The target is the tail assembly chaperone of Tankvirus tank: MIHEIRSTTTINRAMTVQHQPDGSELVVTIGRDGEGPLMETMGQIRVDRNDLAAALELDTGLLERMQKLADSWVFTNKQQRQELLAAMNPFEMPYEVGTVIRGRRPGEEKFRLFIYADDSWFEINHYGKRYTSVDILAEYKELEVLREGYTLDAIESFRTDSEEGGES

The starting design is an 81-residue minibinder: SNMSDKQVRRYLHILKMMLRIGVQNFKKGKVKPEKFYEFLIPLIEYLKELVEAAKDPELKKEVEKEVEEAEKVKEEVKKKI

The site is a largely hydrophobic surface formed by the target's helical residues L62, L63, M66, L69, L84 and M88, beside a loop carrying W73, V74 and F75. The binder lays its first two helices across it, with salt bridges to the target's R65 and E92. All structures and effects on binding here are computed by a model, with nothing measured. Each mutant is made from the best binder so far, the incumbent, and compared with it.

The first mutant is F39L, in helix 2, where the phenylalanine rests against the target's L69, V74 and F75. By the model, it is more likely to bind, and it becomes the incumbent. The leucine meets the target's W73 instead, as do binder residues M18 and I21, with M18 adding a backbone hydrogen bond. The smaller side chain may give the tryptophan room to settle between the helices.

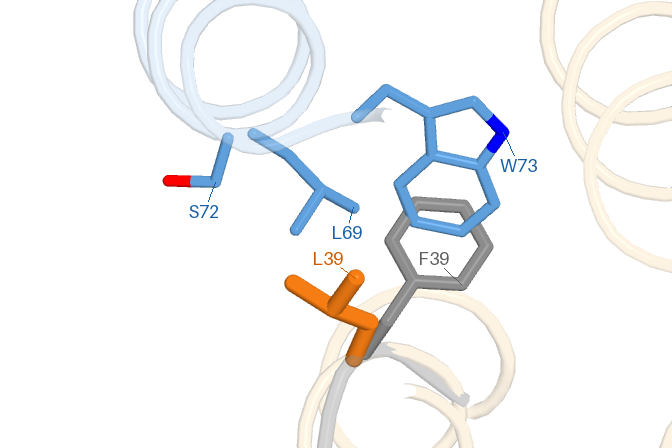
F39L near the target's L69, S72 and W73, with the old binder laid onto the new pose, the old side chain gray, the new one orange and target residues blue. Only one of the repeated predictions is pictured each time, with dashes for its possible hydrogen bonds; the description keeps to bonds found in a majority of the models.

Y11L/I14L alters helix 1, where Y11 touches the target's L62, L63 and M66, and I14 its M66, A87 and M88. The model finds this mutant far less likely to bind. L14 keeps the same partners, while L11 no longer reaches L63. Losing the tyrosine's broad ring is a plausible cause, though the changed branching at 14 could also matter.

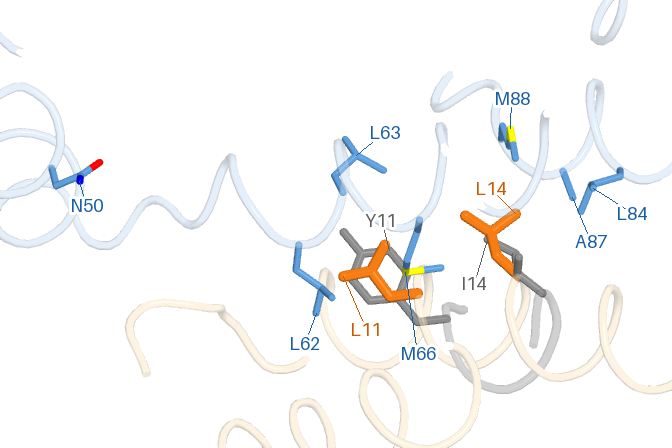
Y11L/I14L among the target's L62, L63, M66, A87 and M88.

K30H replaces a loop lysine that only grazes the target's V74 and T76. The predicted chance of binding is about the same, so the incumbent stays. Histidine makes equally faint contact, suggesting that neither side chain contributes much.

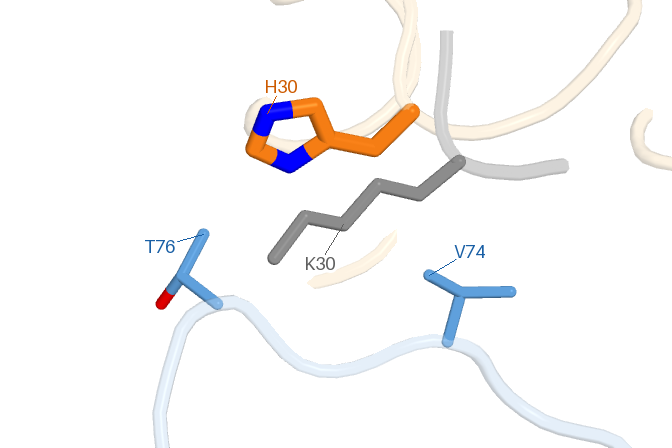
K30H beside the target's V74 and T76.

In L43Y, the residue replaced is a helix 2 leucine lying against the target's W73. Binding becomes less likely, according to the model. The tyrosine keeps W73 and also reaches the target's L69, but its larger, polar-tipped ring may fit this hydrophobic spot less comfortably.

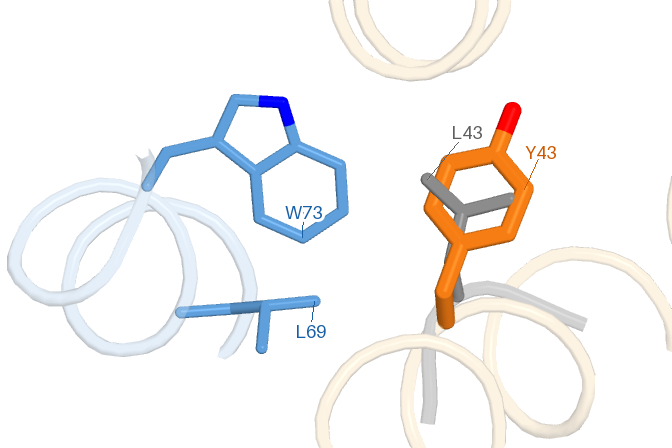
L43Y with the target's L69 and W73.

L39Y changes another leucine that leans on the target's W73. This mutant comes out less likely to bind in the model. The tyrosine touches the target's S72, W73 and F75 and hydrogen-bonds to the S72 backbone, but the binder's M18 and N25 lose their hydrogen bonds to W73 and V74. The added bulk seems to unsettle the target's loop.

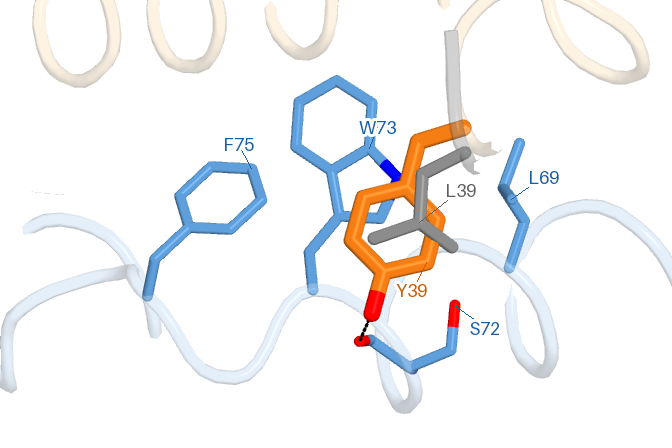
L39Y near the target's L69, S72, W73 and F75.

Next is L19Q/I21V, in helix 1, where L19 just brushes the target's W73 and I21 sits against its W73, F75 and Q80. The model rates the pair less likely to bind. The contacts are unchanged and do not explain why, although both substitutions reduce hydrophobic surface.

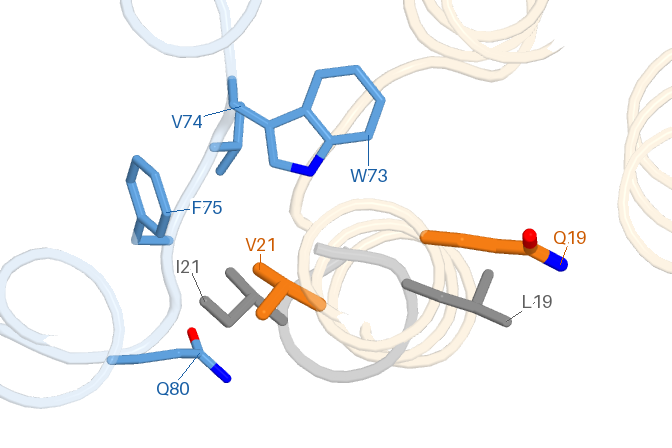
L19Q/I21V alongside the target's W73, V74, F75 and Q80.

G22F/L39F replaces a helix 1 glycine that scarcely meets the target's W73, along with the leucine resting on that tryptophan. By the model, the mutant is about as likely to bind as the incumbent, which is kept. Both new rings touch W73, and F39 also meets the target's L69 and S72, while the binder's M18 loses its hold on W73. Since leucine beat phenylalanine at 39 earlier, F22 may be offsetting the cost of the reversal.

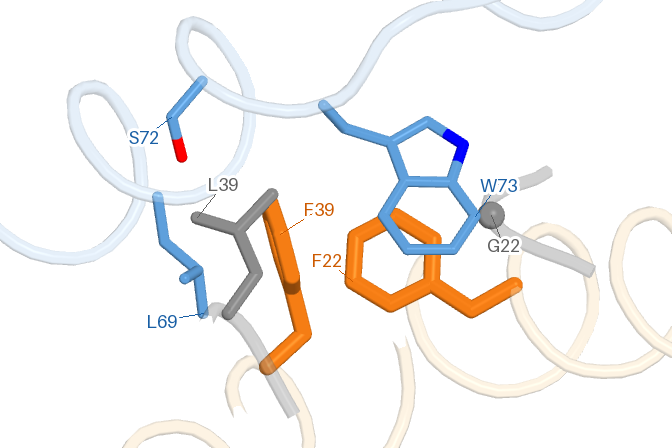
G22F/L39F with the target's L69, S72 and W73.

M18F/V63A combines a central position with a remote one. The binder's M18 contacts the target's L69, A70, W73 and L84, whereas the binder's V63, in helix 3, has no lasting contact with the target. The model judges this mutant more likely to bind, and both substitutions join F39L in the incumbent. F18 retains the methionine's partners and backbone hydrogen bond and adds the target's M66. A rigid ring probably fills this hydrophobic hollow better, though an indirect effect of V63A cannot be excluded.

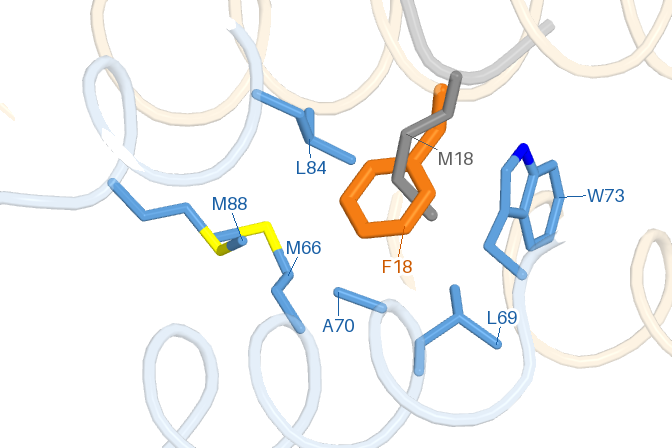
M18F among the target's M66, L69, A70, W73, L84 and M88.

Y11I/E49Y replaces the tyrosine that covers the target's L62, L63 and M66 and now hydrogen-bonds to its D59, plus a helix 2 glutamate paired with the target's R65. The result is far less likely to bind, by the model. I11 loses L63 and D59, while Y49 gives up the salt bridge for contact with L62 and a hydrogen bond to D59. Thinner packing at 11, the missing charge pair, or both could be responsible.

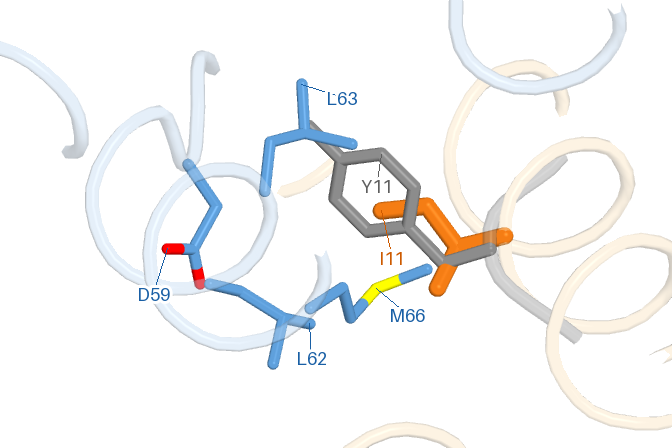
Y11I beside the target's D59, L62, L63 and M66.

P57E falls in the binder's helix 3, at a proline with no consistent target partner. The modelled likelihood of binding hardly moves, and the substitution is not kept. The glutamate also stays clear of the target, which probably explains the small effect.

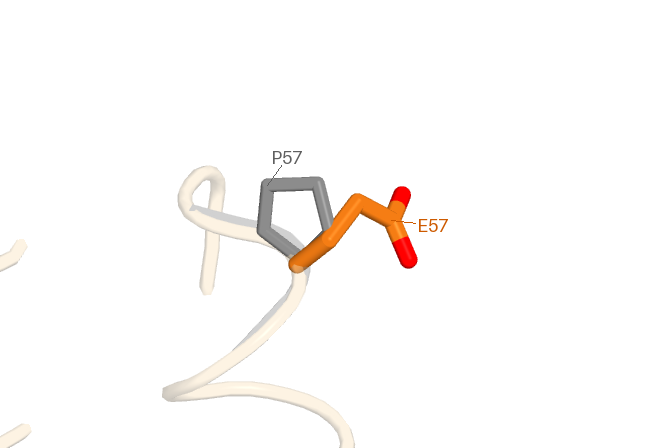
P57E, with the old binder laid onto the new pose and no target residue near enough to draw.

In K6Y/F18L, the outgoing lysine forms a salt bridge with the target's E92, and the phenylalanine nestles among its M66, L69, A70, W73 and L84. The model makes binding much less likely. Y6 offers E92 only a hydrogen bond, and L18 falls short of M66 and L69. Leucine may underfill the hollow, but that cannot be separated from the loss of charge at 6.

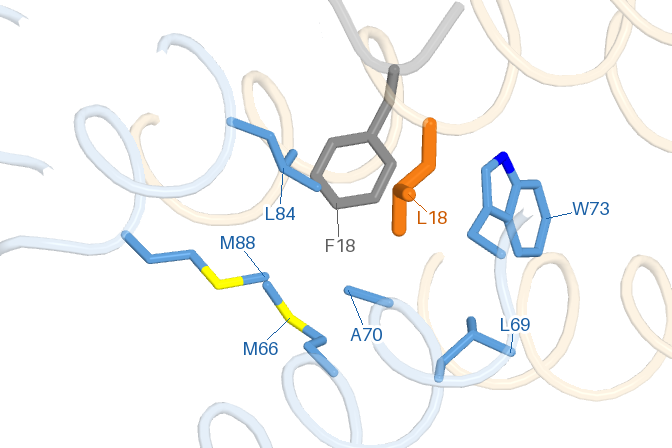
F18L among the target's M66, L69, A70, W73, L84 and M88.

Q7E/R10W sits early in helix 1. Q7 skims the target's E57 and D59, while R10 touches its P90 and hydrogen-bonds to its M88 backbone. This pair is more likely to bind, by the model, and both substitutions enter the incumbent. W10 spreads over the target's L63, M88, N89 and P90 and hydrogen-bonds to the A87 backbone, while E7 has no steady partner. Tryptophan's wide face and ring NH plausibly suit a hydrophobic edge with exposed backbone, although the new charge at 7 may contribute.

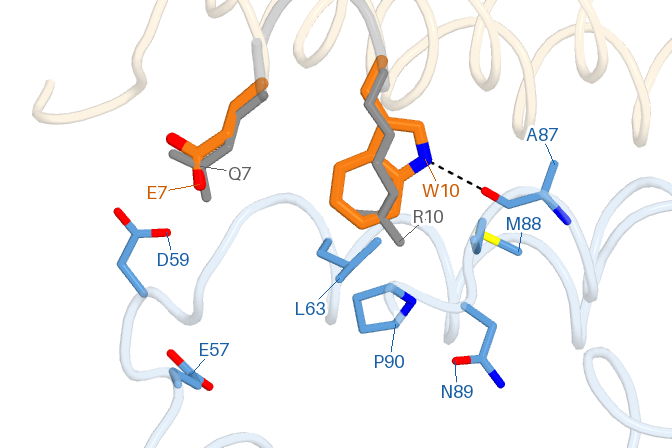
Q7E/R10W near the target's E57, D59, L63, A87, M88, N89 and P90.

Y11P/F18M exchanges the ring on the target's L62, L63 and M66 and the ring among its M66, L69, A70, W73, L84 and M88. In the model, this mutant is far less likely to bind. P11 loses L62, and M18 loses M66 and M88. Proline also lacks the backbone NH that a helix uses for hydrogen bonding, so it may distort helix 1.

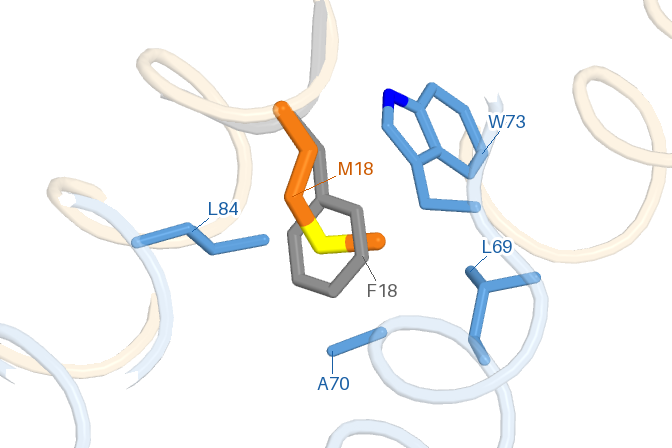
F18M with the target's L69, A70, W73 and L84, the old binder laid onto the new pose.

I14M/K28Y changes the isoleucine against the target's M66, A87 and M88, and a lysine at the end of helix 1 that hardly reaches its T76. Binding is predicted to be less likely. M14 adds the target's L63, Y28 finds no stable contact, and the binder's L50 slips off the target's L62. Compact isoleucine may fit better than flexible methionine, but neither substitution is tested alone.

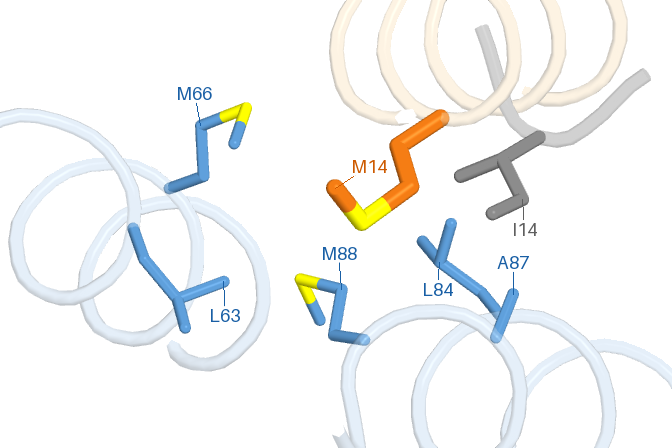
I14M among the target's L63, M66, L84, A87 and M88.

F18M/L39G replaces the phenylalanine in the target's central hollow and the leucine now touching its S72 and W73. The model considers the mutant less likely to bind. M18 again loses the target's M66 and M88, and G39 makes only glancing contact with its L69 and W73. Both substitutions remove packing, and glycine may also loosen helix 2.

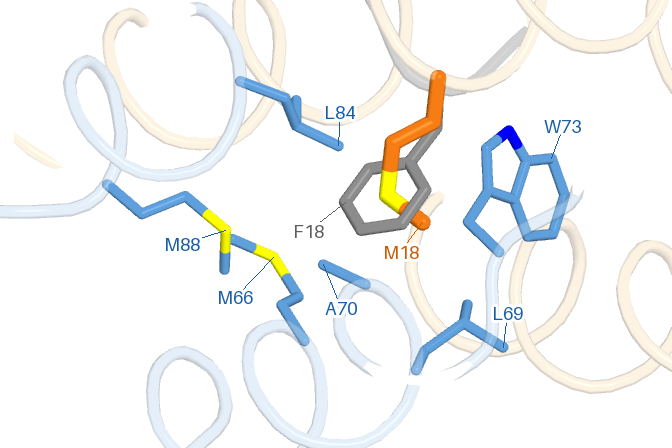
F18M beside the target's M66, L69, A70, W73, L84 and M88.

The best design overall carries Q7E/R10W/M18F/F39L/V63A. By the model, it is far more likely to bind than the start, and its interface is predicted with confidence.

Its sequence is: SNMSDKEVRWYLHILKMFLRIGVQNFKKGKVKPEKFYELLIPLIEYLKELVEAAKDPELKKEAEKEVEEAEKVKEEVKKKI

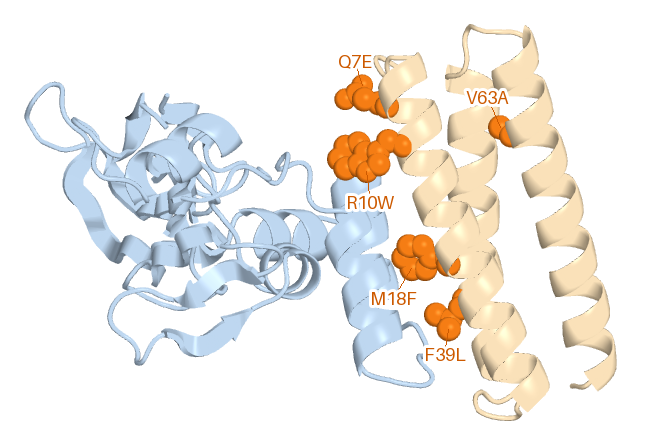
The whole final complex, with the target pale blue, the binder pale orange and side chains that differ from the start as orange spheres.

Against this target, the predictions favor large aromatic side chains along the binder's helix 1: tryptophan at 10 over the target's M88 and P90, tyrosine at 11 across its L62, L63 and M66, and phenylalanine at 18 between its M66, W73 and L84. Isoleucines at binder positions 14 and 21 complete that face. These preferences are all inferred from paired substitutions. On helix 2, single substitutions point to medium-sized leucines at 39 and 43, next to the target's W73. The best design also has polar contacts around the rim, from its Q24 to the target's Q80, its N25 to the target's V74 and T76, and its E49 to the target's R65.

The predictions argue against tyrosine at binder positions 39 and 43, even though it touches more of the target. With less certainty about individual causes, they also disfavor smaller side chains at 11, 18 and 21, proline or glycine in place of helical contact residues, and removing the charges at 6 and 49.